Interviewer: What surface of the target does the binder cover?

Designer: A mostly helical face of a Clostridium protein annotated as containing a lysozyme inhibitor LprI-like N-terminal domain. Glutamates there lie beside patches of leucine and methionine and short glycine-containing loops. The starting pose also reaches the target's N-terminal stretch. All the structures and outcomes we discuss are computed predictions, and real binding may differ.

Interviewer: The target sequence is MNKDKEIVTEKENEIINNENTFKDDESIIEDETKGKDEDKIISNKQKYLDEMDILDENLNMKLKGKLEGTNLEMIEAESEMYEAWDEILNKVYSEIINKLSQEEKDKLILEENNWIKERDKKADAAAKEVEGGSMEPLAKITSLVVSTKERCYELVNNYMK

The starting design, a 94-residue minibinder, is QVYDLNELANGSDPIGHILYYKGRRVARKAFRRAIALAGDAEDEIFRAVAQESLEEQFEIFVEENPDIEEDDLETIREIAQQVLDLFVAAFLAQ

Backbone model:
Amino acid sequence: MNKDKEIVTEKENEIINNENTFKDDESIIEDETKGKDEDKIISNKQKYLDEMDILDENLNMKLKGKLEGTNLEMIEAESEMYEAWDEILNKVYSEIINKLSQEEKDKLILEENNWIKERDKKADAAAKEVEGGSMEPLAKITSLVVSTKERCYELVNNYMK
Amino acid sequence: QVYDLNELANGSDPIGHILYYKGRRVARKAFRRAIALAGDAEDEIFRAVAQESLEEQFEIFVEENPDIEEDDLETIREIAQQVLDLFVAAFLAQ
């Protein structure tokens, strides 16, 4: 292989792999301000929001190739994303429950049980939108990822300080 | 049709998310093909080759995915066009 072909391949990979050219998460990272002039007291809520934003970025960067791959590769990527978000969901939920009064615990337990039912309904609806094709399993797992990630942010925003 | 690509990738519509990544796959293959064929060409020639590569790669995608509904195929094509235009613009800006 000559050097000119290798250089062109490197340039195209940089453009393709630089997902941030049109999905830049510029507003979430506070690196600019952290190194500057103000001491920042980071709340438990903000700590979790930051960790989830970093997780989301890391998952998308790691799994980008599979997400752009075959149906099976896409399912593998979405399954890994689901496992990561489900783990965070369980952690967030446990931390919130441990800090609530019994009355508030009972309310959140019911709320979470209802959310699980709604999550499963949405996954079934997504599968039905593409029924009769190779996209059914992919639609189901993708719906679970979307719902679970959204729930993590919802719990942190609504219950943490 | 112009899509909010960030909303497709990160939003609450799982079908839109899937169609987005399938569109990206088509656009990526077209872009890599255009680089291989015309990466050193003048801008207008590169743009024309990229567009022809998109049409070719989309035809291959359709053949490989006979069970995808026509409305979803059209959405994938539109997303692939929009994504390819971003790849081409970034490449030519260097």

Its second helix supplies most of the contacts. What happens with the binder replacements p.His17Asn + p.Asp72Tyr?

Designer: The design ranks higher and becomes the best so far. Asn17 gives up the histidine's hydrogen bond to the target's Glu78 but still rests against Thr142. In the fourth helix, Tyr72 packs against the target's Val130, which the aspartate only grazed. An aromatic ring plausibly suits that nonpolar spot better than a charge, though the two effects cannot be separated.

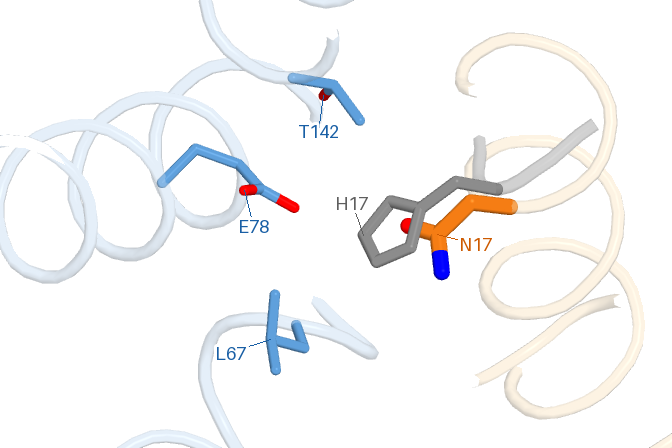
The p.His17Asn replacement near the target's Leu67, Glu78 and Thr142, with the old side chain gray, the new one orange and target residues blue. The close-ups each come from a single predicted structure, whose polar contacts are dashed; the text counts only contacts that most of the models share.

Interviewer: Building on that, what about p.Ile18Tyr + p.Tyr21Phe + p.Arg28Tyr?

Designer: It is far less likely to bind, by the model, and is dropped. No reliable pose emerges. Previously, Ile18 lay against the target's Leu138, Ala139 and Thr142, Tyr21 against Leu67, and Arg28 formed salt bridges with Glu12 and Glu68. Crowding at position 18 or the lost charge at 28 could be responsible.

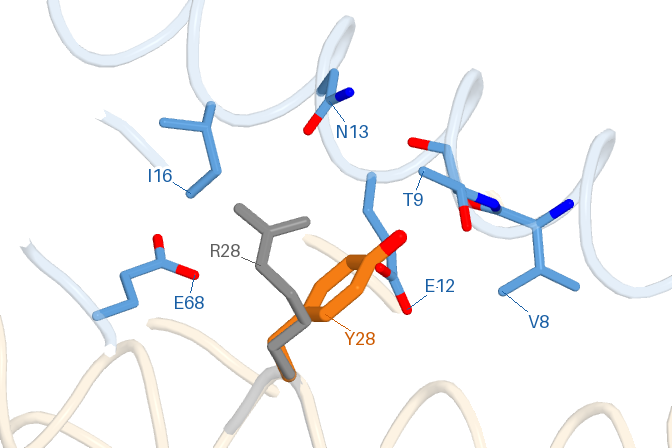
The p.Arg28Tyr replacement, laid onto the earlier pose, near the target's Glu12, Ile16 and Glu68.

Interviewer: And p.Leu5Met + p.Leu19Ala + p.Arg25Ser?

Designer: The ranking is about level, so the best design so far stays. Met5 touches the target's Glu19 as leucine did, and the binder's Leu19 had little contact to lose. Ser25 no longer packs on the target's Gly69 but keeps the hydrogen bond to the Glu68 backbone, suggesting that a positive charge is dispensable here.

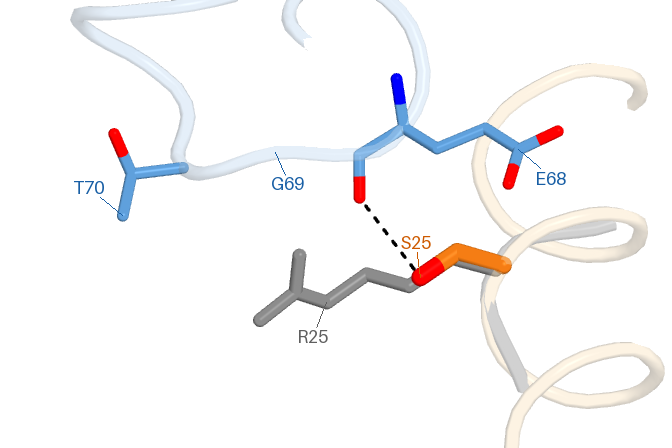
The p.Arg25Ser replacement beside the target's Glu68, Gly69 and Thr70.

Interviewer: How does p.Tyr20Ala + p.Arg25Asn + p.Gln94Asp fare?

Designer: It ranks lower and is set aside. Asn25 keeps that backbone hydrogen bond but stops packing against the target's Glu68 and Gly69, which may matter. Asp94 trades a hydrogen bond for a salt bridge with the target's Lys11. The binder's position 20 has no consistent contact either way.

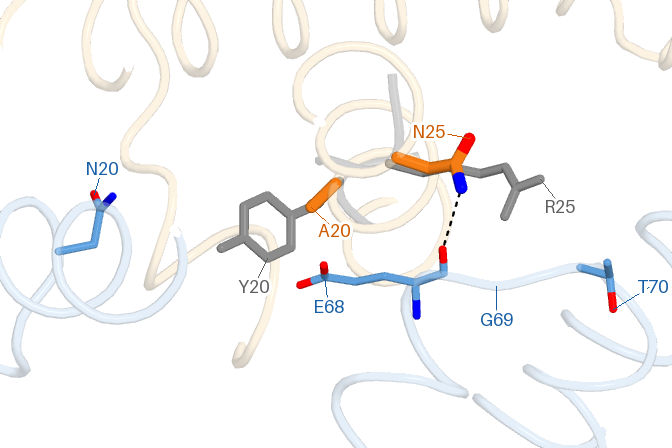
The p.Arg25Asn and p.Tyr20Ala replacements with the target's Asn20, Glu68, Gly69 and Thr70.

Interviewer: What comes of p.Arg25Tyr + p.Arg32His?

Designer: The pair is predicted to impair binding and is not kept. Tyr25 packs on the target's Glu68 and Gly69 but loses the backbone hydrogen bond, the reverse of asparagine. Perhaps this position does best with both kinds of contact. However, His32 also swaps a salt bridge to the target's Glu12 for a hydrogen bond.

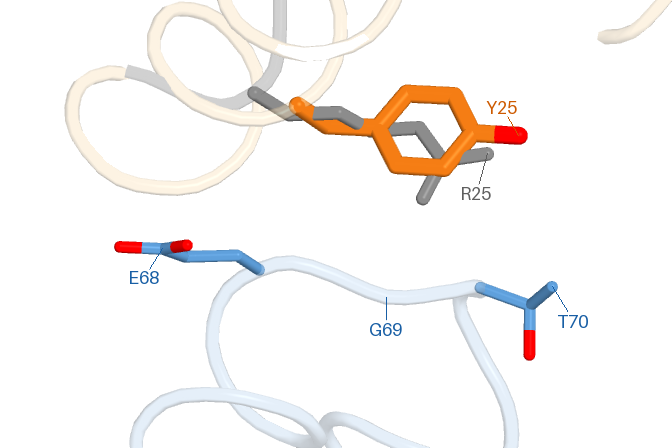
The p.Arg25Tyr replacement beside the target's Glu68, Gly69 and Thr70.

Interviewer: What about p.Lys22Asp + p.Arg28Tyr?

Designer: It ranks far lower and is discarded. The model cannot place the binder with confidence. Lys22 had hydrogen-bonded to the target's Asn71 while lying along Met74 and Met135, a reach aspartate lacks. With Arg28 gone too, the binder becomes much more negative opposite an acidic surface, a plausible cause.

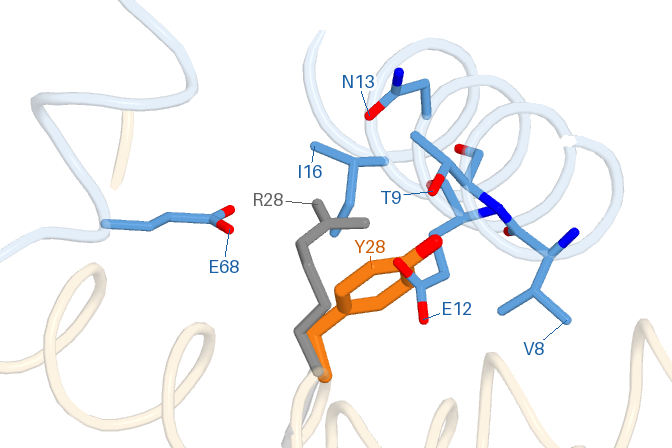
The p.Arg28Tyr replacement, superimposed on the earlier pose, with the target's Glu12, Asn13, Ile16 and Glu68.

Interviewer: And p.Ser12Leu + p.Arg24Phe + p.Asp67Glu?

Designer: These are predicted to destabilize the complex greatly, so none is kept. Leu12 gains packing on the target's Val146 and Glu150, but Phe24 loses the salt bridge to Glu68 and contact with Ile16. The binder's Glu67 still hydrogen-bonds to the target's Ser134, yet loses aspartate's bond to its backbone. The longer side chain may fit that loop poorly.

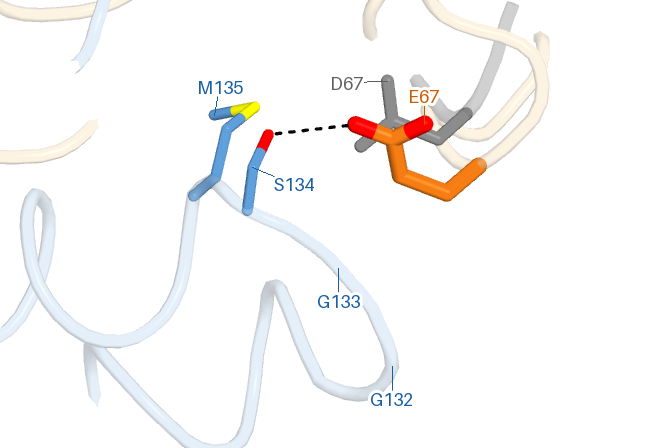
The p.Asp67Glu replacement against the target's Gly132, Gly133, Ser134 and Met135.

Interviewer: What does p.Asn6Tyr + p.Pro14Leu + p.Ile35Phe do?

Designer: Binding becomes far less likely, by the model, and the design is dropped. There is no dependable pose to inspect. Pro14 had sat against the target's Thr142 and Ser143, Ile35 against Val8, and Asn6 only brushed Asn20. Each replacement adds bulk, and losing proline may also alter the start of the binder's second helix.

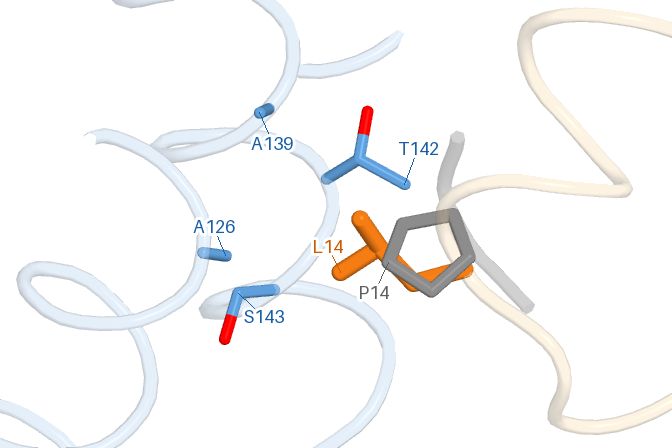
The p.Pro14Leu replacement near the target's Ala126, Ala139, Thr142 and Ser143.

Interviewer: What about p.Gly11Met + p.Val83Asn?

Designer: That ranks lower, leaving the best design so far unchanged. The binder's position 11 skims the target's Val146 before and after, while position 83 shifts from grazing Ile16 to grazing Glu19. The binder's Asn17 loses contact with the target's Thr142, but the contacts offer no clear explanation.

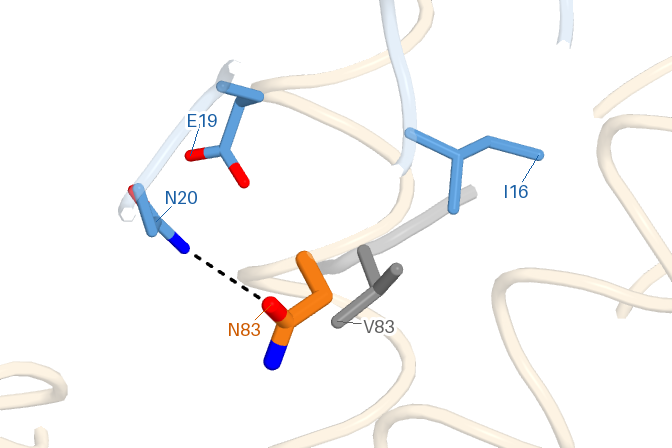
The p.Val83Asn replacement near the target's Ile16, Glu19 and Asn20.

Interviewer: And p.Ile15Val + p.Arg24Met?

Designer: Predicted binding is essentially unchanged, and the pair is not adopted. Val15 keeps contact with the target's Val130 and adds Glu129. Met24 loses the salt bridge but still packs on the target's Ile16 and Glu68. A long, flexible side chain may therefore serve here even without a charge.

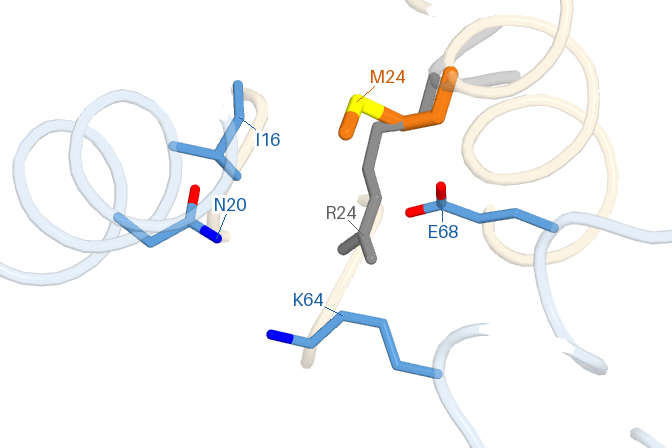
The p.Arg24Met replacement among the target's Ile16, Asn20, Lys64 and Glu68.

Interviewer: How does p.Ile18Thr + p.Ala90Arg compare?

Designer: It ranks far lower and is left behind. Thr18 retains only Leu138 of the target, losing Ala139 and Thr142, so a smaller, polar residue probably fills this largely nonpolar patch poorly. Arg90 keeps contact with the target's Ile15 and adds Thr21, but the binder's Arg28 loses its salt bridge to Glu12, so position 18 may not be the only cause.

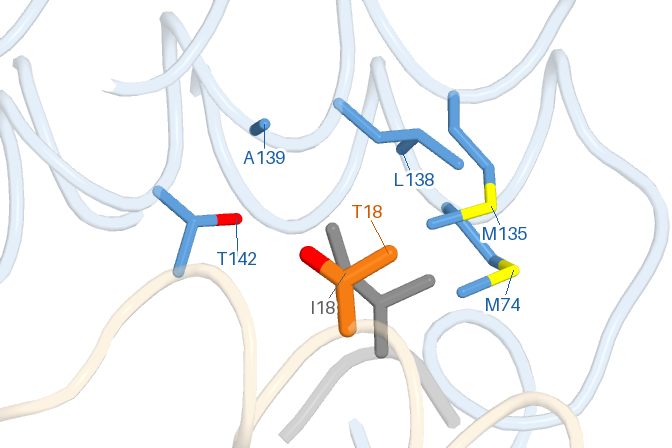
The p.Ile18Thr replacement facing the target's Met74, Met135, Leu138, Ala139 and Thr142.

Interviewer: What happens with p.Lys22Asn + p.Arg24Asn?

Designer: The model expects a severe impairment of binding, and neither is kept. No trustworthy pose remains. Both long, positive side chains become short and neutral, probably too short to preserve Lys22's contacts with the target's Asn71, Met74 and Met135, or Arg24's with Ile16 and Glu68.

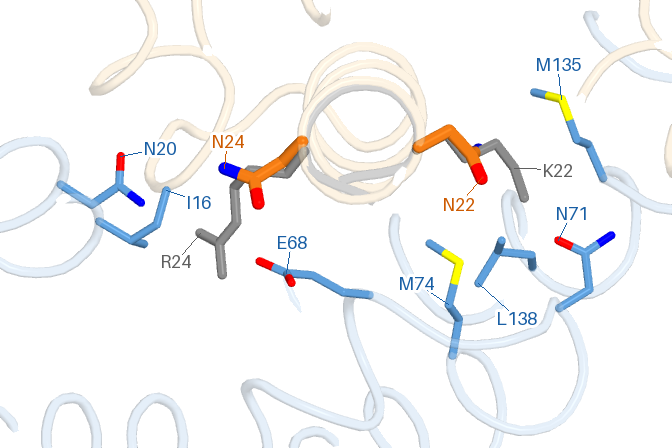
The p.Arg24Asn and p.Lys22Asn replacements, laid onto the earlier pose, near the target's Glu68, Asn71, Met74 and Met135.

Interviewer: And p.Asn6Asp + p.Asn17Arg?

Designer: This is predicted to improve binding and becomes the best design so far. Arg17 stays against the target's Thr142 and forms a salt bridge with Glu78, a contact asparagine lacked. Asp6 loses the faint touch on the target's Asn20. The new charge pair is the likelier explanation, although it is not tested alone.

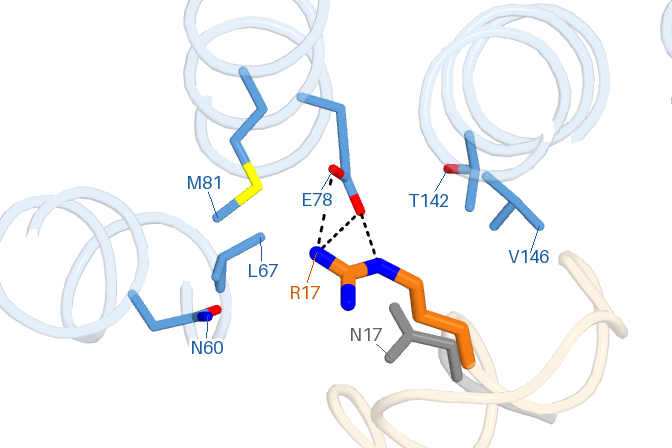
The p.Asn17Arg replacement near the target's Glu78, Met81, Thr142 and Val146.

Interviewer: From there, what about p.Arg32Glu + p.Glu44Ile + p.Val88Ala?

Designer: It ranks higher, and all three carry forward into the new best design so far. Arg32's hydrogen bond to the target's Asn13 disappears, and none of the new residues touches the target consistently. The binder's Arg25 gains a hydrogen bond to the target's Gly69 backbone. The benefit may be indirect, since contacts at the replaced positions do not account for it.

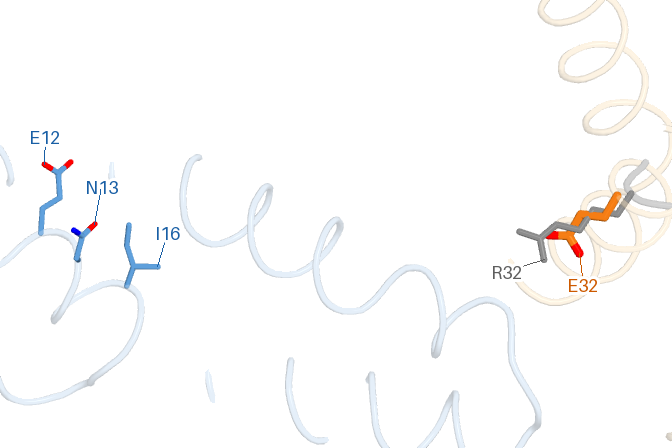
The p.Arg32Glu replacement near the target's Glu12, Asn13 and Ile16.

Interviewer: What does p.Tyr21Phe + p.Lys22Arg give?

Designer: It is about as likely to bind, by the model, so the best design so far stands. Phe21 packs on the target's Leu67 as tyrosine did, suggesting that the ring matters more than the hydroxyl. Arg22 preserves the hydrogen bond to the target's Asn71 and packing on Met74, though it loses Met135.

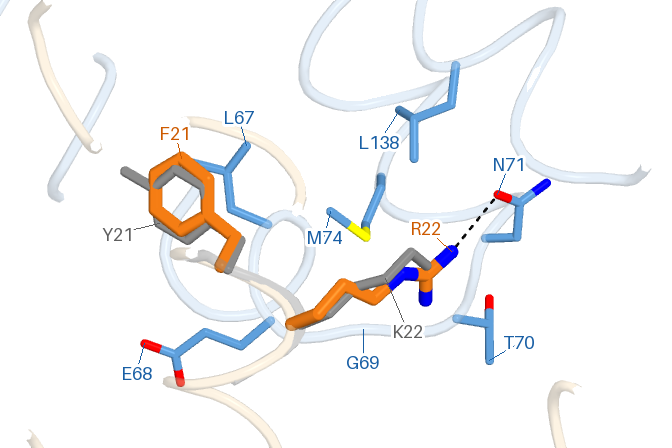
The p.Lys22Arg and p.Tyr21Phe replacements with the target's Leu67, Asn71 and Met74.

Interviewer: And p.Ser12Ala + p.Arg17Gln + p.Arg24Lys?

Designer: The set is predicted to destabilize the complex and is not retained. Gln17 loses the salt bridge and only skims the target's Glu78, Thr142 and Val146. Lys24 keeps the salt bridge to the target's Glu68, and Ala12, like serine, hardly makes contact. That points to position 17 without proving it.

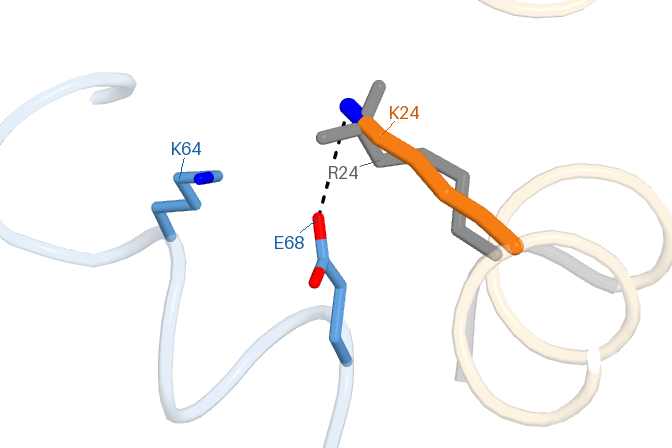
The p.Arg24Lys replacement near the target's Lys64 and Glu68.

Interviewer: What about p.Ser12Glu + p.Arg17Tyr + p.Arg28Val?

Designer: It ranks lower and is dropped. Tyr17 packs on the target's Glu78 and Thr142, but a hydrogen bond replaces the salt bridge. Val28 loses both the salt bridge and the backbone hydrogen bond to the target's Glu68. The binder's new Glu12 also sits close to the target's Glu150. All three plausibly worsen the match of charges.

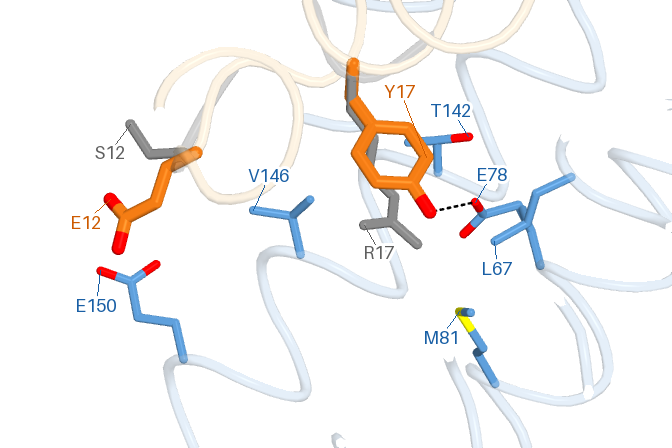
The p.Arg17Tyr and p.Ser12Glu replacements near the target's Glu78, Thr142, Val146 and Glu150.

Interviewer: Which design is best overall?

Designer: The one carrying p.Asn6Asp + p.His17Arg + p.Arg32Glu + p.Glu44Ile + p.Asp72Tyr + p.Val88Ala relative to the start. It ranks far higher than the starting design, and its predicted interface is confident. Its sequence is QVYDLDELANGSDPIGRILYYKGRRVARKAFERAIALAGDAEDIIFRAVAQESLEEQFEIFVEENPDIEEDYLETIREIAQQVLDLFAAAFLAQ

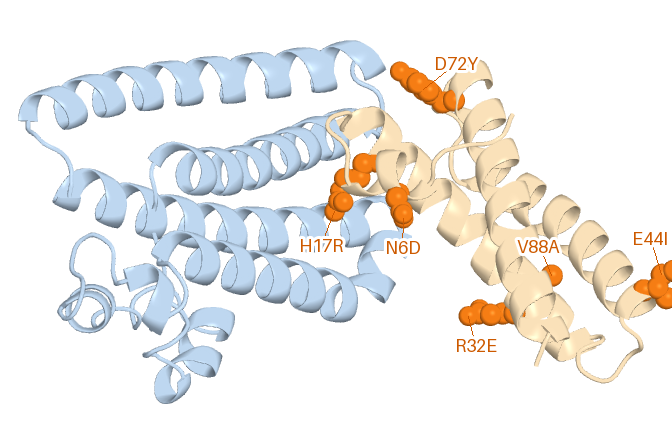
The whole final complex, with the target pale blue, the binder pale orange and side chains that differ from the start as orange spheres.

Interviewer: So what does this target want from a binder?

Designer: The predictions favor a helix that combines long, positive side chains with closely fitted nonpolar ones. The binder's Arg17 pairs with the target's Glu78, and Arg24 and Arg28 with Glu68, although methionine is tolerated at 24. Binder position 22 takes lysine or arginine to reach the target's Asn71 and Met74. Position 25 suits arginine or serine, which both pack on the target's Glu68 and hydrogen-bond to its backbone.

For packing, they favor the binder's Pro14 against the target's Thr142 and Ser143, Ile18 against Leu138, Ala139 and Thr142, an aromatic ring at 21 against Leu67, and Tyr72 against Val130. The binder's Asp67 and Ile68 hold the target's Ser134 and Met135. Steady contacts with the target's N-terminal stretch are absent from the final design and appear unnecessary.

The predictions argue against short side chains at binder position 22, losing the arginine at 28, tyrosine or threonine at 18, leucine at 14, and negative charge close to the target's glutamates. Each of those warnings comes from combined replacements, so no single position is established as the cause.